The target was the protein with UniProt accession Q9YBD5.

Target sequence: MEGEGLLVRKIRSGVVIDHIPPGRAFTMLKALGLLPPRGYRWRIAVVINAESSKLGRKDILKIEGYKPRQRDLEVLGIIAPGATFNVIEDYKVVEKVKLKLPEESQGVLRCPNPTCITRKEREKAVSKMVLVSQDPPAYRCVYCGTTVMGDEIHDLISP

Starting nanobody, numbered sequentially along the chain: EVQLVESGGGVVQPGGSLRLSCAASGFTFSEYAMSWVRQAPGKGPEWVSSIYSSGGRTLYADSVKGRFTISRDNSKNTLYLQMNSLRPEDTALYYCAKDFYSWEAFDYSSQGTLVTVSS

Folding the sequences together gives this model.
Amino acid sequence: MEGEGLLVRKIRSGVVIDHIPPGRAFTMLKALGLLPPRGYRWRIAVVINAESSKLGRKDILKIEGYKPRQRDLEVLGIIAPGATFNVIEDYKVVEKVKLKLPEESQGVLRCPNPTCITRKEREKAVSKMVLVSQDPPAYRCVYCGTTVMGDEIHDLISP
Amino acid sequence: EVQLVESGGGVVQPGGSLRLSCAASGFTFSEYAMSWVRQAPGKGPEWVSSIYSSGGRTLYADSVKGRFTISRDNSKNTLYLQMNSLRPEDTALYYCAKDFYSWEAFDYSSQGTLVTVSS
Repeated sequence: MEGEGLLVRKIRSGVVIDHIPPGRAFTMLKALGLLPPRGYRWRIAVVINAESSKLGRKDILKIEGYKPRQRDLEVLGIIAPGATFNVIEDYKVVEKVKLKLPEESQGVLRCPNPTCITRKEREKAVSKMVLVSQDPPAYRCVYCGTTVMGDEIHDLISP
Repeated sequence: EVQLVESGGGVVQPGGSLRLSCAASGFTFSEYAMSWVRQAPGKGPEWVSSIYSSGGRTLYADSVKGRFTISRDNSKNTLYLQMNSLRPEDTALYYCAKDFYSWEAFDYSSQGTLVTVSS
């Protein structure tokens, strides 16, 4: 029996991410480490290409019972800046955050240059990428100067 | 499950050319950067080249720059390595790897494809 609430029903607790640019929902799940098999234990609702008064079209993610980590806001901000991150408790939004590109990323965005000092196991330098452009988004490695922009930045995130 | 199957290796003379292919399945190929890695007899793995998920940008080891060209066809889930001006030191077992990073903990789960450059 399908009703309006059964497709995208309210969740008791967890996370709802709204206003996701269309086509980015699965990229977000991949980046959070929530695709199968690791994500199989989570009840996840994904809405693809819904109507949006703000964007024209959007994706929506609902993840029941998920407790967000600080790293999650950074990761999701890289993938979908401007999206709305909602924390839900007892069927109510208890926190609402507008996702944004972080000014710097330490350990989340990893330098793709294999000769970078941060890629050498014996060197204890943690990857640090700094934002150098908002539009298009672009990050530069502070150690080797490698710059990555646009959707290619998503290739630098590990779960 | 993730599968990567390499092909196109063989025996060639110095100065020759080969084109390697890597057929990918079990994951959304178009969402991942890809890398080529090689392992010469008695040596550890050596990164050769990487390509971003879009196919727009490429990276090369200094030892192969100007001779090798990495490419991908996201509609066919296939990664390629065009190898020109081959040298005896290019002799190795060649593997493809998912993303920029996983080759560093390479476990040789794929069989690879052997390239032998000798007269």

All structures and binding effects described here were predicted computationally, and none is an experimental finding.

## Design 1: A105K

The mutation A105K, in the binder's third complementarity-determining region (CDR3), had a negative predicted effect and was discarded. Neither alanine nor lysine made a lasting contact with the target, so the contacts did not explain the loss.

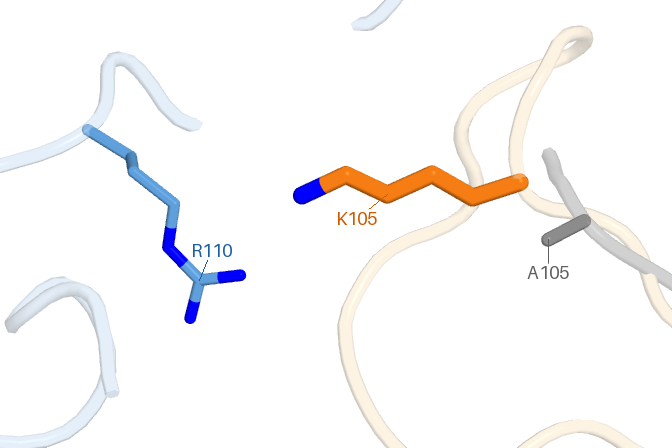
A105K and target R110, with the old side chain in gray, the new one in orange and the target residue in blue. These views use one predicted model apiece and draw its polar contacts as dashes; the text follows the consensus of the predictions, so the two can differ.

## Design 2: L59W and A105H

Combining L59W, just after CDR2, with A105H greatly reduced predicted binding, and the parent sequence was retained. Binder L59 had grazed target P112, whereas the mutant could not be placed reliably. Tryptophan may have been too bulky beside this target loop, although neither mutation was tested alone.

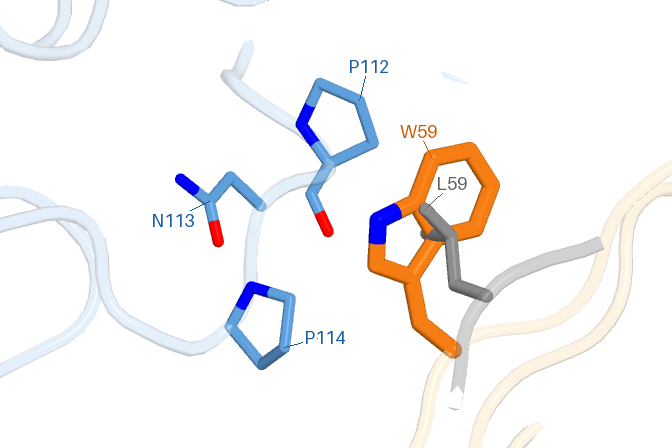
L59W with target P112, N113 and P114.

## Design 3: E31D and A105K

The pairing of E31D in CDR1 with A105K came out behind in the prediction and was dropped. The shorter aspartate preserved the backbone hydrogen bond to target K30. Since A105K had been unfavorable by itself, the loss could not be assigned to E31D.

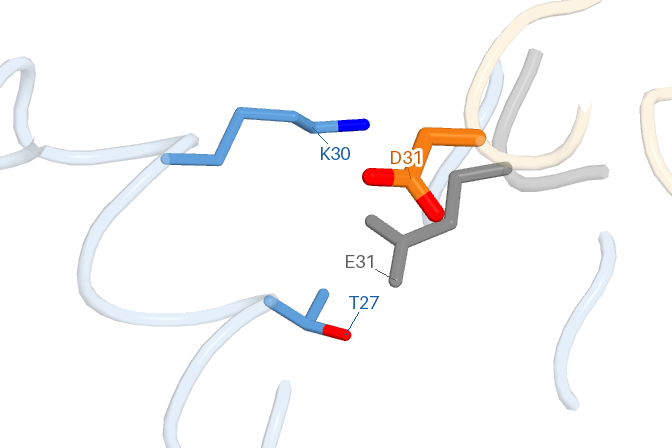
E31D with target T27 and K30.

## Design 4: T28H, A105H, D107S and Y108R

T28H in CDR1, together with A105H, D107S and Y108R in CDR3, slightly improved predicted binding, and this design became the parent sequence. Unlike threonine, H28 rested against target L35, while H105 brushed target E121. Binder positions 107 and 108 still had no stable contacts. The ring at position 28 may have helped by covering a nonpolar side chain, but its contribution was not isolated.

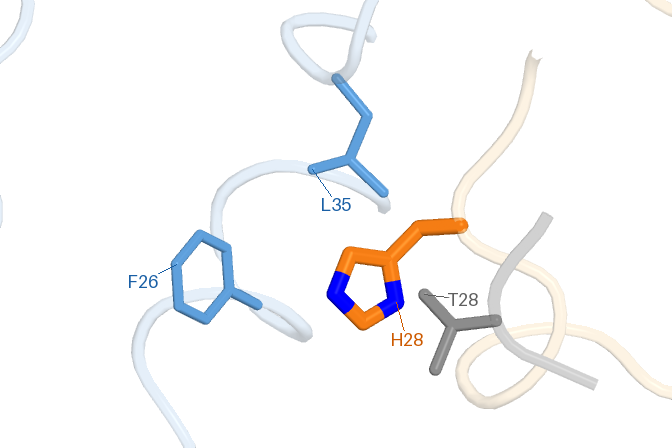
T28H with target F26 and L35.

## Design 5: H28W and W103Y

With H28W and the CDR3 mutation W103Y, predicted binding was essentially unchanged, and the parent sequence stood. W28 extended the contact with target L35 to F26 and P36. Y103 lay against target E121, where W103 had lightly touched P114 and R119.

Elsewhere, target R110 gained a salt bridge with binder D99 but lost its salt bridge with E104 and its backbone hydrogen bond with Y101. Binder F100 also left target P112. These gains and losses may have cancelled.

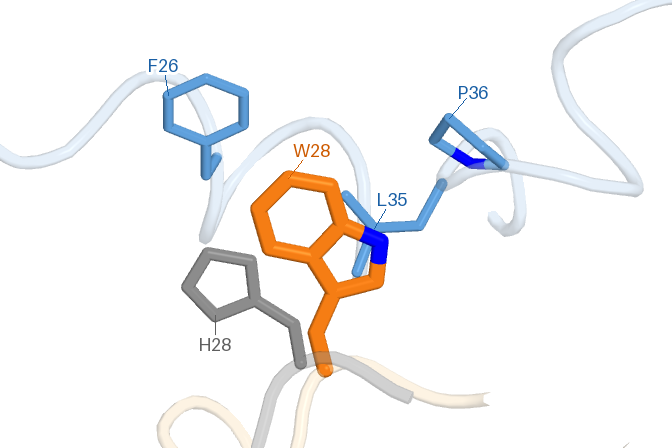
H28W with target F26, L35 and P36.

## Design 6: Y52K and E104Q

Y52K in CDR2 and E104Q in CDR3 were together predicted to be severely damaging and were rejected. Binder Y52 had packed against target V148, E152 and D155, and binder E104 had formed salt bridges with target R110 and R119. The mutant had no dependable binding mode. Although lysine might seem suited to acidic neighbors, the loss of the aromatic ring, the salt bridges or both probably outweighed any attraction.

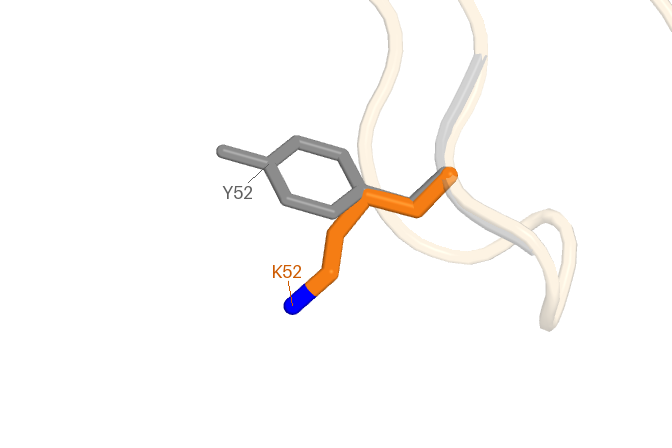
Y52K, with the old binder superposed on the new pose and no target residue near enough to draw.

## Design 7: H28W, W103Q and H105K

The combination of H28W, W103Q and H105K came out slightly ahead in the prediction and was carried forward. W28 again covered target F26, L35 and P36, a nonpolar patch suited to a broad indole ring. Q103 made a glancing contact with target E121, which binder position 105 no longer touched consistently.

Binder D99 gained a salt bridge with target R110, and E104 packed against target E121. However, binder F100 lost its backbone hydrogen bond to R119, and Y101 lost its hold on R110. Because design 5 had also contained W28, the small advantage could not be credited to tryptophan alone.

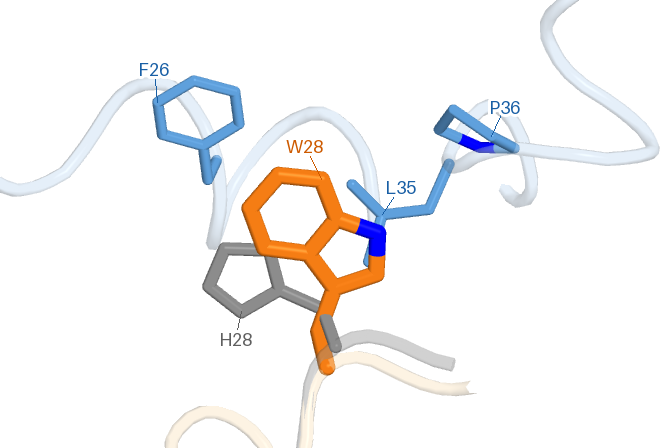
H28W beside target F26, L35 and P36.

## Design 8: Y52N

The single mutation Y52N had a strongly negative predicted effect and was not kept. In the parent sequence, the tyrosine lay against target P112, E152 and D155; with asparagine, the binder's placement became uncertain. This result isolated position 52 and suggested that a small amide could not replace the packing surface of the ring.

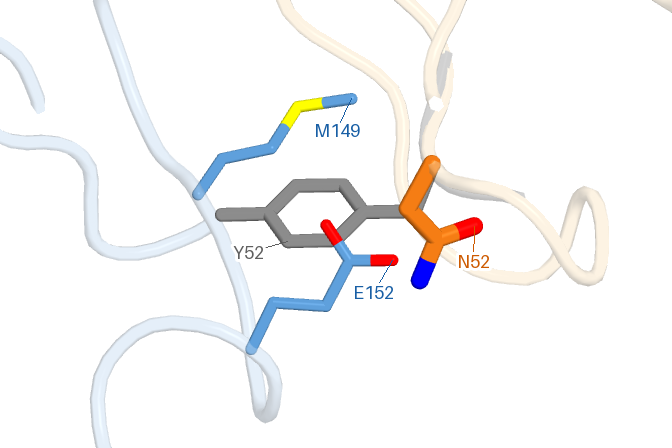
Y52N with target M149 and E152, the old binder superposed on the new pose.

## Design 9: Q103W, F106T and S107D

Predicted binding improved with the CDR3 mutations Q103W, F106T and S107D, and all three entered the parent sequence. The restored W103 traded a marginal contact with target E121 for equally light ones with P114 and R119. Neither T106 nor the restored D107 steadily engaged the target.

Binder Y52 regained target V148, and the hydrogen bonds from F100 to target R119 and from Y101 to target R110 returned. The D99 and E104 contacts gained in design 7 disappeared. The mutations may therefore have acted indirectly, through the conformation of CDR3.

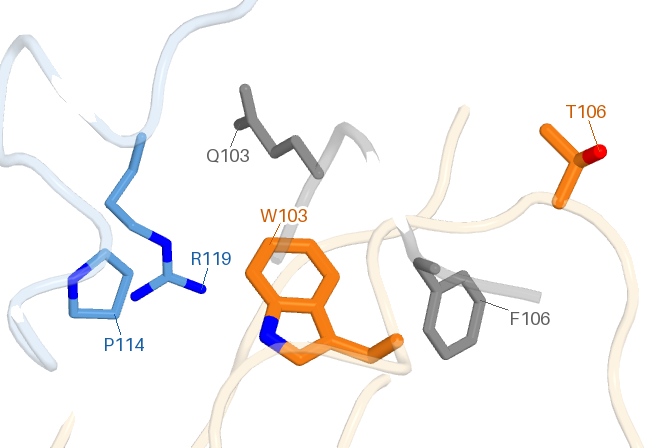
Q103W and F106T with target P114 and R119, the old binder superposed on the new pose.

## Design 10: F27S, T106F and D107S

F27S in CDR1, accompanied by the reversals T106F and D107S, was predicted to be damaging and was discarded. None of these positions had a persistent target contact before or after, leaving the result without a direct explanation. Phenylalanine at position 27 commonly supports the CDR1 fold, so serine might have loosened that loop.

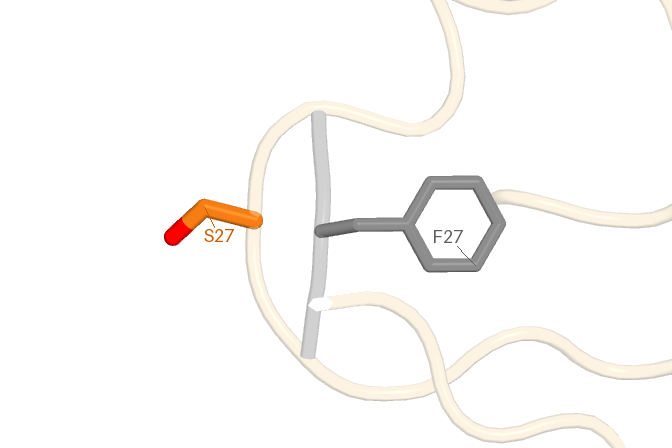
F27S, with the old binder superposed on the new pose and no target residue near enough to draw.

## Design 11: S102N and T106H

Introducing S102N and T106H into CDR3 reduced predicted binding, so the parent sequence remained. Target R119 gained a faint contact with N102, packing with W103 and a hydrogen bond with the Y101 backbone, but lost its bond with the F100 backbone. Binder D99 paired with target R110, while Y52 left target V148 and F100 left target P112. The new interactions apparently did not compensate for those lost.

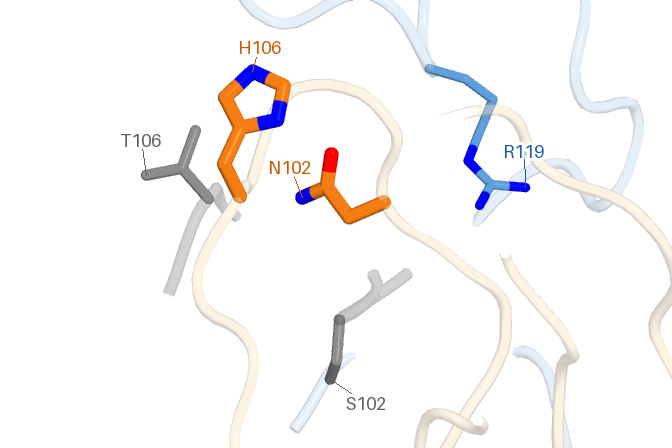
S102N and T106H with target R119, the old binder superposed on the new pose.

## Design 12: S30Y and T106H

S30Y in CDR1 and T106H were predicted to be tolerated, without enough difference to be adopted. Y30 skimmed target F26, and H106 skimmed target E121. Binder E31 gained packing against F26, while the contacts of Y52 with V148 and F100 with P112 were again lost. Comparison with design 11 suggested that S102N had been the liability there, unless S30Y masked a cost of T106H.

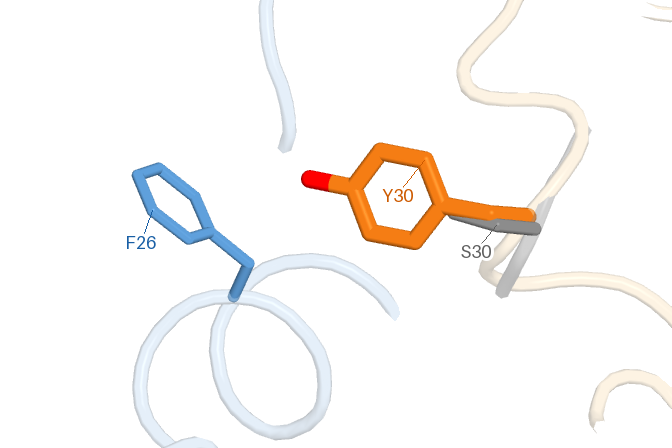
S30Y with target F26.

## Design 13: W28I, Y52R and E104Y

The design carrying W28I, Y52R and E104Y fell far behind in the prediction and was rejected. No reliable complex emerged. The mutations removed the indole covering target F26, L35 and P36, the ring against V148, E152 and D155, and the acid pairing with R110 and R119. Given design 8, losing Y52 might have been sufficient.

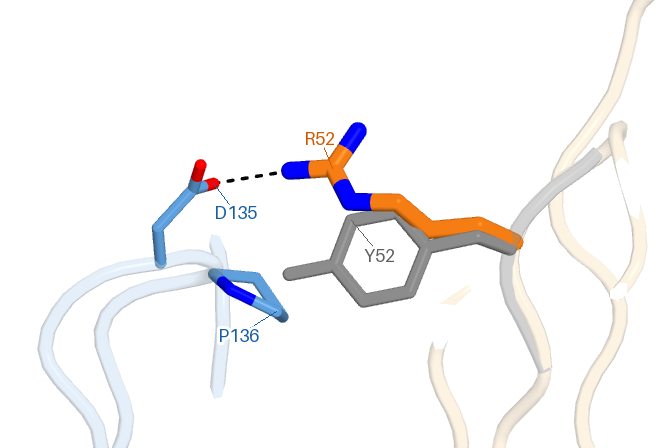
Y52R with target D135 and P136, the old binder superposed on the new pose.

## Design 14: S30N, G55S, L59M and T106H

Together, S30N, G55S, L59M and T106H were predicted to be advantageous and gave a new parent sequence. In CDR2, where glycine had made no stable contact, S55 packed against and hydrogen-bonded to target E152. Binder R57 stopped packing against E152 but retained its salt bridge. M59 preserved leucine's contact with target P112, and N30 and H106 formed no lasting contacts. A serine hydroxyl donating to a carboxylate was a plausible source of the gain, although G55S was never tested alone.

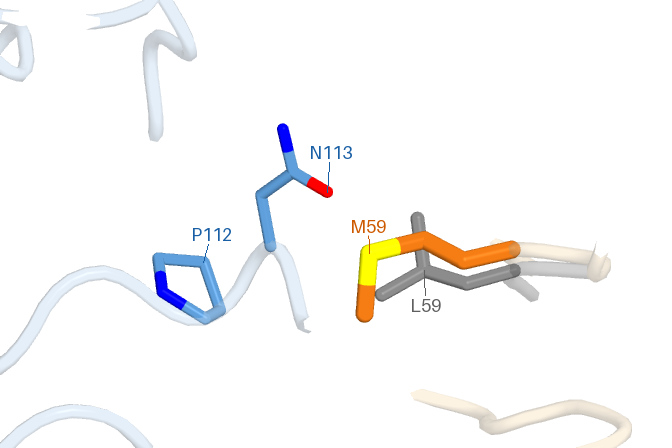
L59M with target P112 and N113.

## Design 15: N30S, K98R and R108K

N30S, with K98R and R108K at the two ends of CDR3, sharply reduced predicted binding and was not retained. None of these residues steadily contacted the target in either form. Elsewhere, binder E31 shifted its packing from target T27 to L35, M59 moved from target P112 to P114, and F100 also lost P112, although R57 regained packing against E152. Chemically conservative mutations thus seemed to disturb the interface indirectly, by a route the contacts did not reveal.

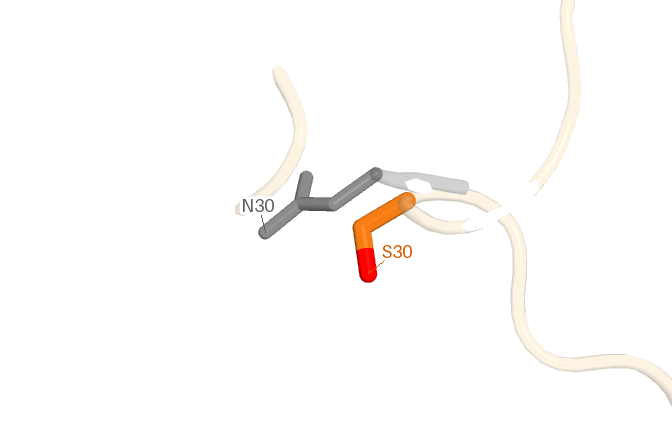
N30S, with no target residue near enough to draw.

## Design 16: E31D and Y52D

The predicted effect of E31D with Y52D was strongly negative, and the parent sequence was kept. The mutant could not be positioned with confidence. Binder E31 had packed against and hydrogen-bonded to target T27 and K30, and aspartate may have lacked the reach for T27. Y52D was the likelier cause, since it replaced the ring with a negative charge beside target E152 and D155.

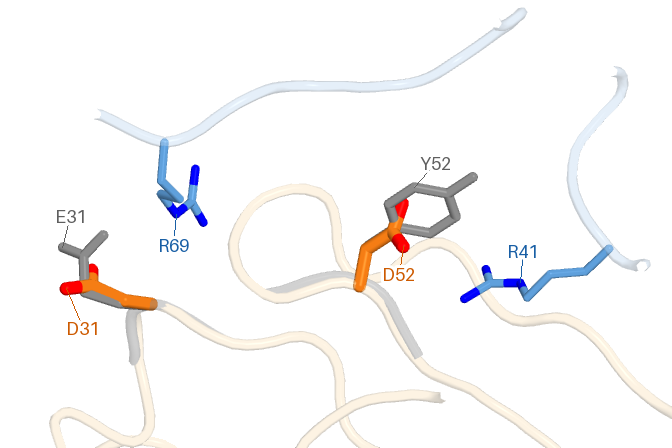
E31D and Y52D with target R41 and R69, the old binder superposed on the new pose.

## The final sequence and the target's preferences

Design 14 was the best overall and came out far ahead of the starting nanobody in the prediction, with a confidently modelled interface. It carried T28W, S30N, G55S, L59M, A105K, F106H and Y108R.

Final sequence: EVQLVESGGGVVQPGGSLRLSCAASGFWFNEYAMSWVRQAPGKGPEWVSSIYSSSGRTMYADSVKGRFTISRDNSKNTLYLQMNSLRPEDTALYYCAKDFYSWEKHDRSSQGTLVTVSS

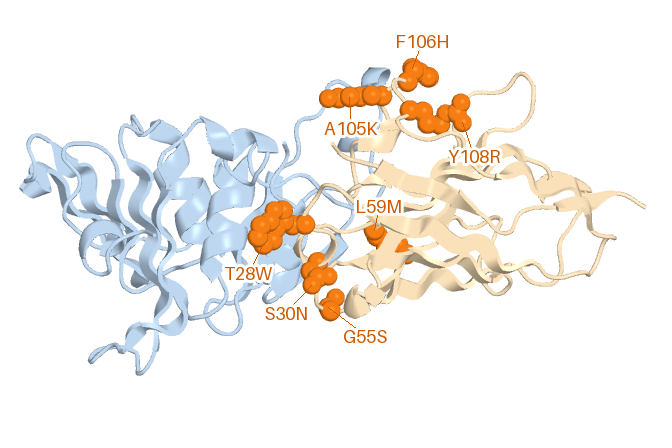
The final complex, with the target in pale blue, the binder in pale orange and side chains that differ from the start as orange spheres.

The predictions most clearly favored keeping tyrosine at binder position 52, against the helical target residues E152 and D155. Around it, the modelled interface used hydrogen bonds from S53 and the A33 backbone to D155, and a hydroxyl at 55 and a positive charge at 57 for E152. Target R110 and R119 were met by an acid at binder position 104 and by hydrogen bonds from the aromatic residues F100 and Y101, which also covered target L156.

The favored designs placed a large aromatic residue at binder position 28, over target F26, L35 and P36, and kept glutamate at 31, beside target T27 and K30. They also retained W47 against target P114 and an aliphatic or methionine side chain at 59 against P112. Most of these preferences rested on combined mutations or on contacts alone.

The predictions argued against replacing Y52, since every design with a small polar or charged residue there lost its defined binding mode. With less certainty, they disfavored tryptophan at 59, removal of the charge at 104, and the combinations containing F27S, S102N or K98R, at positions with little or no direct contact with the target.